# Nanobody substitutions against the immunity protein Imm1

The target is Imm1, an immunity protein from Micromonosporaceae, and the sequence used may be one domain of it. The site spans several strands, neighbouring loops and part of a helix, mixing acidic, polar and hydrophobic side chains.

Target: MVGDGVREIHGLPDDMYGHVVETDGAVVQFMLGGGQEPETVDNVDAHIYLDDGAHRYATFFTLDAVREILNKDARTGETGGGRYFWCSDQVIVPEPGVAAMVAAVDEMIRSGDIEVMCSRIEAPEEDGTA

Starting nanobody: QVQLQESGGGLVQAGGSLRLSCAAAGRTSSIKIVGWFRQAPGKEREFVGTMNRQSRNAYYADSVKGRFIISRDNAKNTVYLQMNSLKPEDTAVYYCAATDSFLFSERQDLYWGQGTQVTVSS

A model of the two together, with the target as the first chain:
């Protein structure tokens, strides 16, 4: 079906996939793959479901994880052999593990920075009403 | 306007390996996630795995974790699915899909390839 979503895709990650942490202002879902542990992960995508219903996205890195990406690109030739790192929704944290990442989310919510730093995931198109 | 083309399917014995490719063409700069899906005869299309193009992070369905690896070659604008330790139940048509969102959903703008057949014999 070209141009229309497949309604019956089985096994898409649901809101319980990975590692889920509740905070005072959000539910944060860390998209942990195989072999990643909450206590040590240093590069992980996260969905942030705010209390006001907004759904935002962040990608967490440590500085060591970013350096590892640049080193790999130097070996593979990507980004001109590691000339740059870019990730539009990046949040760099000082320590590996989800605890530091949750602390960053809490601060971004408190400060209001989350509204400009983490991309909002838009709701799907409405069926036939517009 | 994104066109996706899978390749690399074929017949392989159980325990074997196969690497699929998903080549992207067109205006790909807005694509955030590329994913792999599969559909066996008489079954619904099911999620296999996905990769965030910017972060390089990938995650997988439980049935393939540890056996399948998604990788990319940005110079070729291509995403790969390395399938190891293949089982007869992996037999399916494999599709790549792409979206400009960080979430696959049933009602967003998705780009789909045409599919490539993988058959795993015992």
């Amino acid at each position: 079906m070209v141009g229309d979503g497949v309604r019956e895709i089985h096994g898409l990650p649901d809101d319980m996939y990975g590692h889920v942490v509740e905070t005072d202002g959000a539910v944060v879902q860390f998209m942990l793959g195989g072999g990643q542990e909450p206590e040590t992960v240093d590069n992980v995508d996260a969905h942030i479901y705010l209390d006001d219903g907004a759904h935002r996205y962040a990608t967490f890195f440590t500085l060591d994880a970013v350096r590892e990406i640049l080193n790999k690109d130097a070996r593979t030739g990507e980004t001109g052999g590691g000339r740059y790192f870019w990730c539009s929704d990046q949040v760099i944290v000082p320590e590996p593990g989800v605890a530091a990442m949750v602390a960053a989310v809490d601060e971004m919510i408190r400060s209001g920075d989350i509204e400009v730093m983490c991309s909002r995931i838009e709701a799907p198109e409405e069926d036939g009403t517009a | 306007q994104v066109q996706l083309q899978e390749s690399g399917g074929g017949l392989v014995q159980a325990g074997g390996s196969l690497r699929l490719s998903c080549a992207a063409a067109g205006r790909t700069s807005s694509i955030k996630i590329v994913g792999w899906f599969r559909q066996a005869p008489g079954k619904e299309r099911e999620f296999v795995g996905t990769m965030n193009r910017q972060s390089r992070n990938a995650y997988y369905a439980d049935s393939v974790k540890g056996r399948f690896i998604i990788s990319r070659d940005n110079a070729k604008n291509t995403v790969y699915l390395q399938m190891n330790s293949l089982k007869p139940e992996d037999t399916a048509v494999y599709y790549c899909a792409a979206t400009d969102s960080f979430l696959f959903s049933e009602r967003q703008d998705l780009y789909w390839g045409q599919g490539t057949q993988v058959t795993v014999s015992s």

Numbering is sequential along each chain, with no antibody scheme applied. All structures and outcomes here come from computation, and none has been measured in an experiment. Each mutant is made from, and compared with, the best design so far.

## 1. Y59→P

The Y59→P variant's predicted grip on the target is far looser than before. In CDR2, Y59 rests against target P13, Y17 and M31, whereas the mutant yields no reliable pose. Proline removes the aromatic ring and a backbone NH, so it probably costs both packing and local structure. The starting design stays.

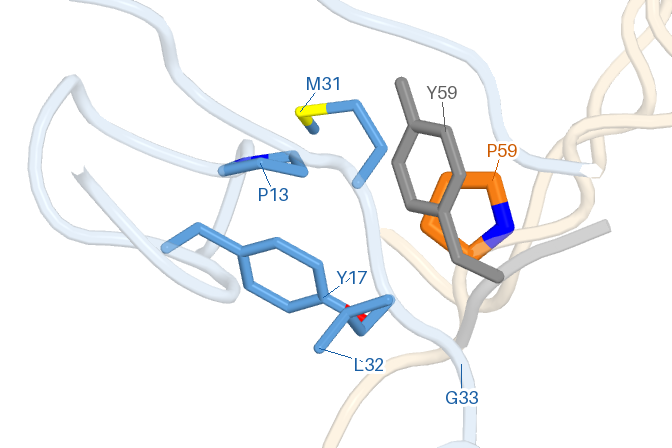
Y59→P, laid onto the earlier pose near target P13, Y17 and M31, with the old side chain gray, the new one orange and target residues blue. Throughout, dashed lines are the polar contacts of just the one model drawn; the text follows the consensus of the predictions, so the two can differ.

## 2. N52→S

N52→S appears to leave predicted binding about the same, and is not kept. N52 in CDR2 hydrogen-bonds to target D45 and Y57, while serine keeps only the D45 bond. As the pose shifts, binder R56 loses its salt bridge to target D73 and binder S55 gains a backbone bond to target D45. A small donor seems adequate here.

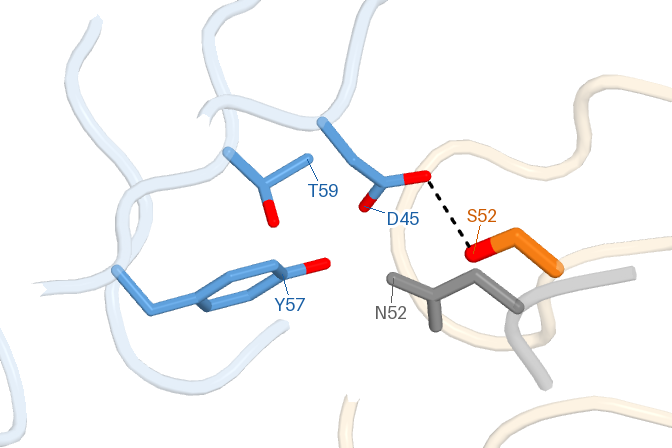
N52→S with target D45, Y57 and T59.

## 3. S55→N

Computed annotation for S55→N: affinity-reducing. S55 in CDR2 hydrogen-bonds to target D45 and lies against T59. Asparagine bonds to target N43 instead and reaches F61, and in the shifted pose binder N57 also loses its D45 bond. The new contacts apparently do not repay the loss around this aspartate, and serine stays.

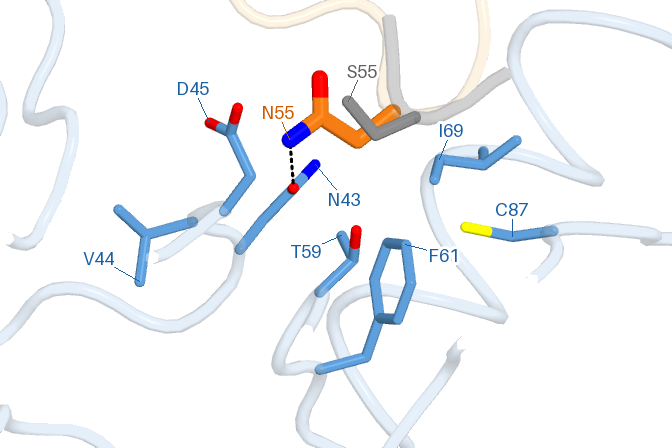
S55→N with target N43, D45, T59 and F61.

## 4. N52→I + E106→G

This variant's modelled grip is looser than before, so it is dropped. Isoleucine still touches target D45 but cannot hydrogen-bond to it or to Y57. Position 106 in CDR3 only grazes the target, at R7 before and P124 after. A greasy group beside a carboxylate is a plausible cause, but glycine may also loosen the loop.

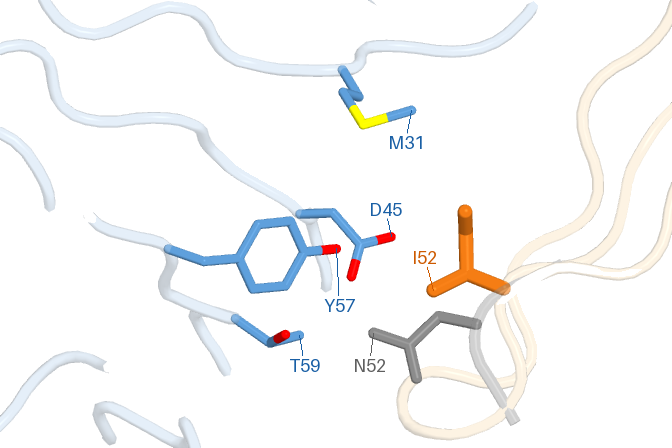
N52→I with target M31, D45, Y57 and T59.

## 5. L110→N

L110→N appears to have no real effect on predicted binding, and is not adopted. Neither side chain at this CDR3 position makes lasting contact with the target. Binder N52 loses its bond to target Y57, which again seems dispensable.

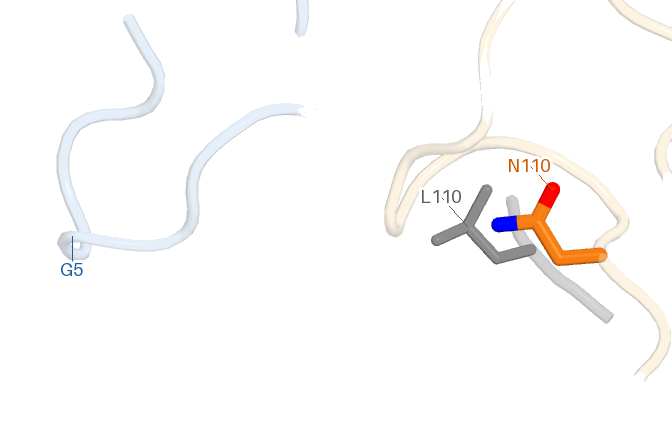
L110→N with target G5.

## 6. S55→F + S105→D

Computed annotation for S55→F + S105→D: strongly affinity-reducing. The mutant has no dependable pose and is discarded. Phenylalanine puts a bulky ring where serine bonds to target D45, while aspartate adds charge at a CDR3 position that only brushes target P124. Crowding at 55 would fit the asparagine result, although neither substitution is tested alone.

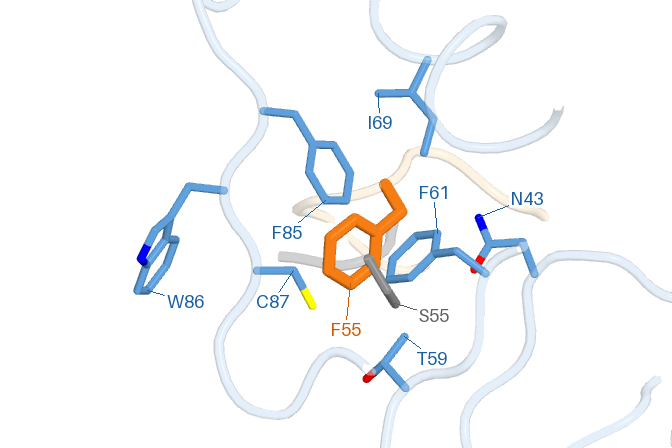
S55→F with target N43, T59, F61 and I69.

## 7. F102→I

The F102→I variant's predicted grip is looser than before. F102 in CDR3 lies against target Y57, D89 and I121, and isoleucine keeps only Y57 and I121. The pose shifts and binder K32 gains a salt bridge to target D89, apparently without making up the difference. Phenylalanine stays.

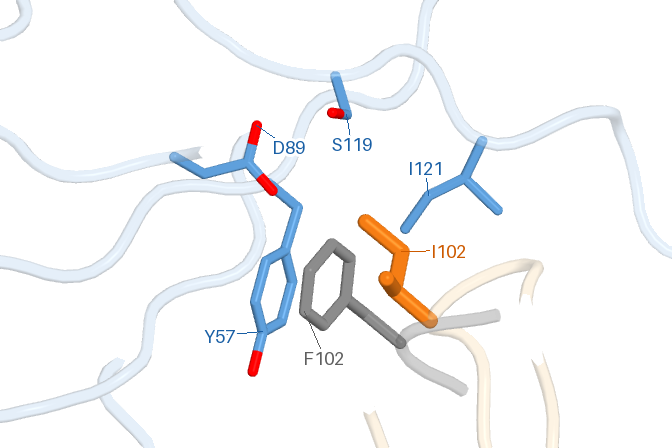
F102→I with target Y57, D89 and I121.

## 8. F102→L

F102→L appears to leave modelled binding about unchanged, and is not kept. Leucine touches the same target residues as isoleucine, Y57 and I121, so neither the ring nor the D89 contact seems essential. These contacts do not explain why isoleucine fares worse. Its branching next to the backbone may suit the loop less well.

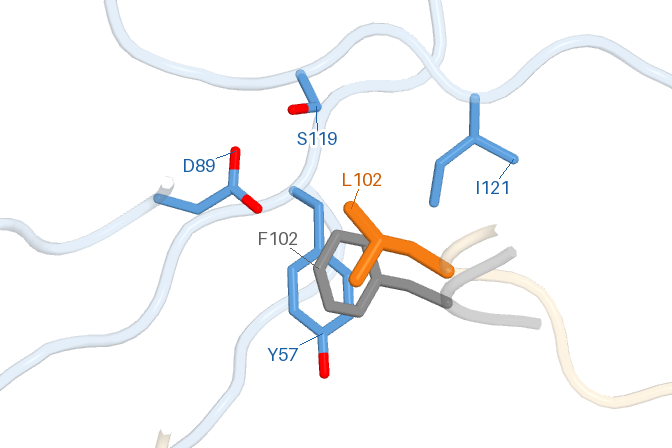
F102→L with target Y57, D89 and I121.

## 9. A58→P

Computed annotation for A58→P: strongly affinity-reducing. Alanine in CDR2 only skims target G33, and proline similarly skims L32, G33 and G34. The pose shifts, however, and neighbouring binder N57 loses its bond to target D45. Proline probably distorts the backbone that positions N57 and Y59, and it is rejected.

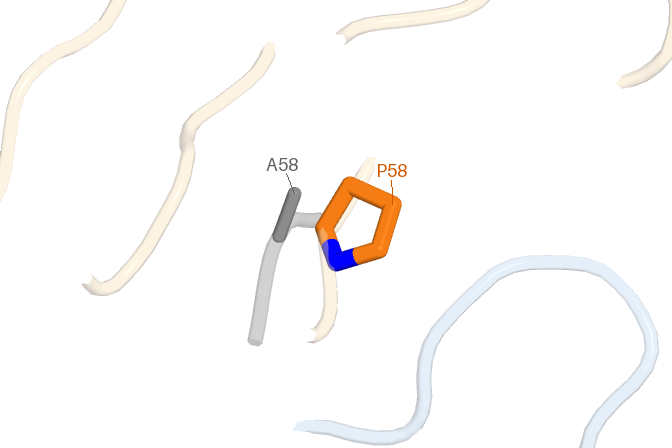
A58→P, with no target residue close enough to be drawn.

## 10. Q54→Y + R107→K

This variant's expected grip is looser than before, and it is set aside. Q54 in CDR2 hydrogen-bonds to both the backbone and side chain of target S88. Tyrosine gives up those bonds and lies against target W86 and C87. In CDR3, lysine sits closer against target P124 than arginine does. The lost bonds are the likelier cause, though the pair cannot be separated.

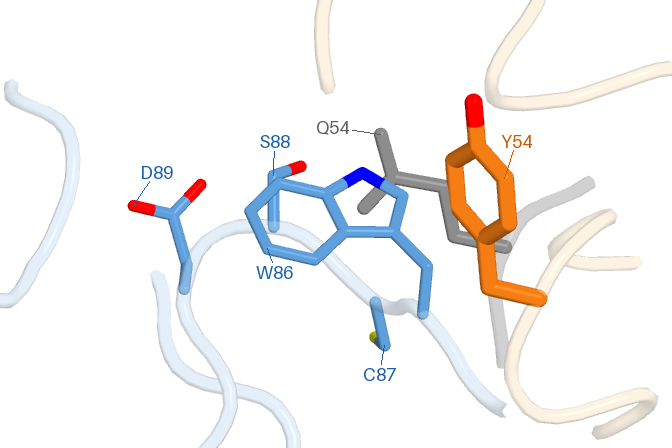
Q54→Y with target W86, C87, S88 and D89.

## 11. N57→H

N57→H appears to impair predicted binding, so asparagine stays. N57 in CDR2 hydrogen-bonds to target N43 and D45. Histidine bonds instead to the target backbone at M31 and N43, and merely rests against V44 and D45. As with S55→N, trading away a bond to D45 seems costly.

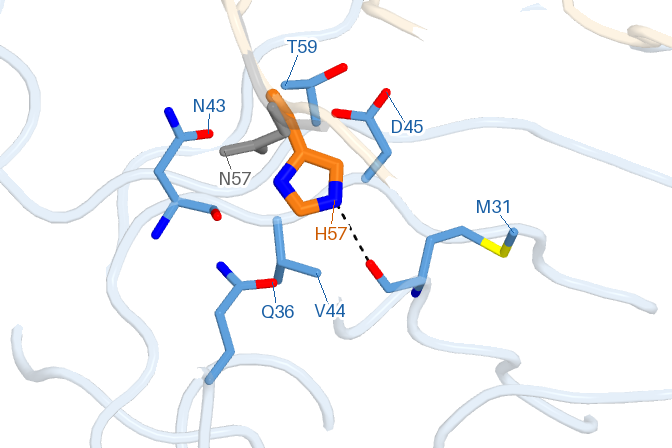
N57→H with target M31, N43, V44 and D45.

## 12. N52→S + R56→N

Computed annotation for N52→S + R56→N: strongly affinity-reducing. No credible pose emerges, and the starting design remains the best so far. R56 in CDR2 forms salt bridges with target D73 and E78, which short, neutral asparagine cannot replace. Since N52→S alone is about neutral, losing the arginine is the probable cause, at least alongside S52.

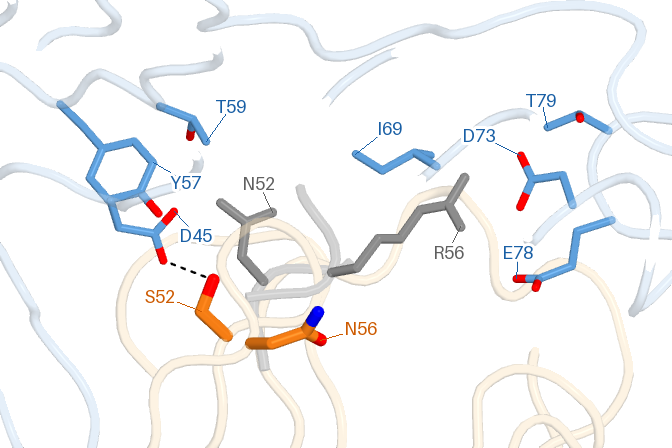
N52→S + R56→N with target D45, Y57, D73 and E78.

## 13. I33→M + F104→L + Q108→Y

This variant's predicted grip is tighter than before, and it becomes the best design so far. In CDR3, Q108 has no lasting target contact, whereas tyrosine hydrogen-bonds to the backbone of target E122 and lies against A123 and P124. Position 104 moves from grazing target L12 to grazing H10, and position 33 in CDR1 has no stable contact either way. A ring against proline, anchored by a hydrogen bond, is an appealing explanation, but the pose shifts and no substitution is isolated.

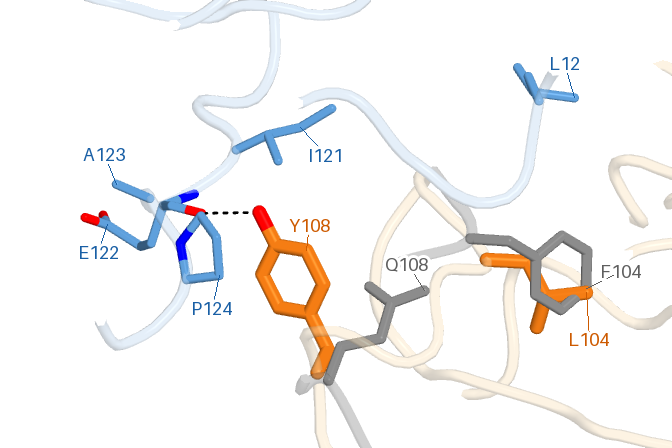
Q108→Y + F104→L with target L12, E122, A123 and P124.

## 14. A58→L + L103→I

A58→L + L103→I appears to improve modelled binding, and both are carried forward. Position 58 loses a faint contact with target Y17. In CDR3, L103 touches target I9, H47 and I121, and isoleucine retains the last two. Binder S55 gains a backbone bond to target N43, and binder N57 settles against target D45. The benefit may therefore be indirect, through better seating of CDR2, and cannot be assigned to either substitution.

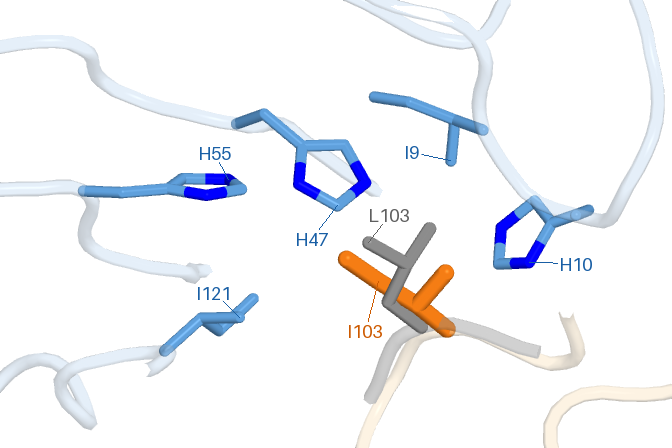
L103→I with target I9, H47 and I121.

## 15. R107→S

Computed annotation for R107→S: affinity-enhancing. The mutant becomes the best design so far. Both side chains at this CDR3 position rest against target P124, so the contacts do not explain the gain. Serine may spare a long, flexible side chain from being ordered, or ease repulsion from nearby target R7.

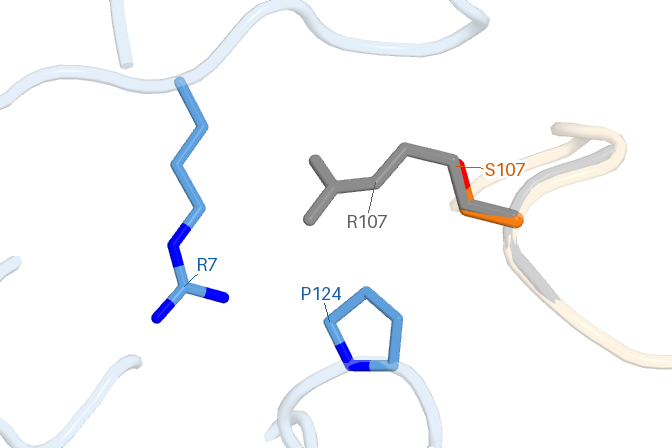
R107→S with target R7 and P124.

## 16. I103→W

The I103→W variant's predicted grip is far looser than before, and isoleucine stays. In the best design so far, I103 sits among target I9, H47 and I121. Tryptophan keeps H47 but turns toward target P13 and M31, while binder M33, F47 and T50 all lose contact with target H10. The indole is probably too large for this space and displaces the H10 loop.

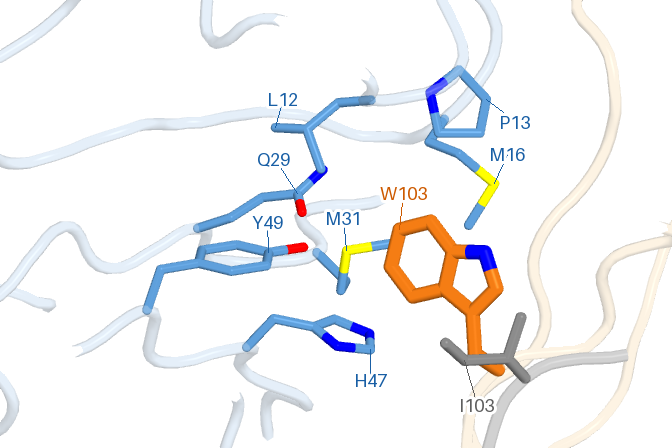
I103→W with target P13, M31 and H47.

## The final design and what the target wants

The best design overall is mutant 15, carrying I33→M + A58→L + L103→I + F104→L + R107→S + Q108→Y. Its predicted binding is far better than that of the starting design, and its interface is modelled with confidence.

Final nanobody: QVQLQESGGGLVQAGGSLRLSCAAAGRTSSIKMVGWFRQAPGKEREFVGTMNRQSRNLYYADSVKGRFIISRDNAKNTVYLQMNSLKPEDTAVYYCAATDSFILSESYDLYWGQGTQVTVSS

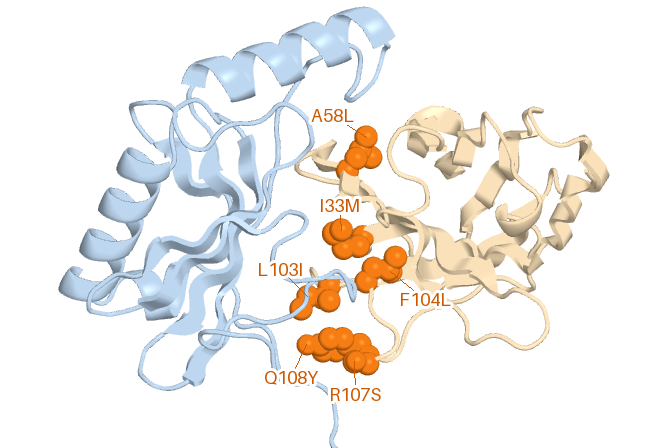
The final complex, with the target pale blue, the binder pale orange and side chains that differ from the start as orange spheres.

The predictions favor a compact polar CDR2. Binder N52, S55 and N57 donate hydrogen bonds to target D45, with serine tolerated at 52. Binder Q54 bonds to target S88, and Y59 covers target H10, Y17 and M31 while also bonding to D45. Positive charge suits the acidic patch, where binder R56 pairs with target D73 and E78, and framework R72 also pairs with E78.

In CDR3, the models favor moderately sized hydrophobic side chains: phenylalanine or leucine at 102 against target Y57, and isoleucine at 103 among target I9, H47 and I121. Binder S107 and Y108 cover target P124, with the tyrosine bonded to the E122 backbone. Binder M33, F47, T50, L104 and S105 surround target H10.

The predictions argue against proline at binder 58 or 59, larger side chains at 55 or 57, isoleucine at 102 and tryptophan at 103. With less certainty, because these changes come only in pairs, they also argue against hydrophobic replacements at 52 or 54 and against removing the charge at 56.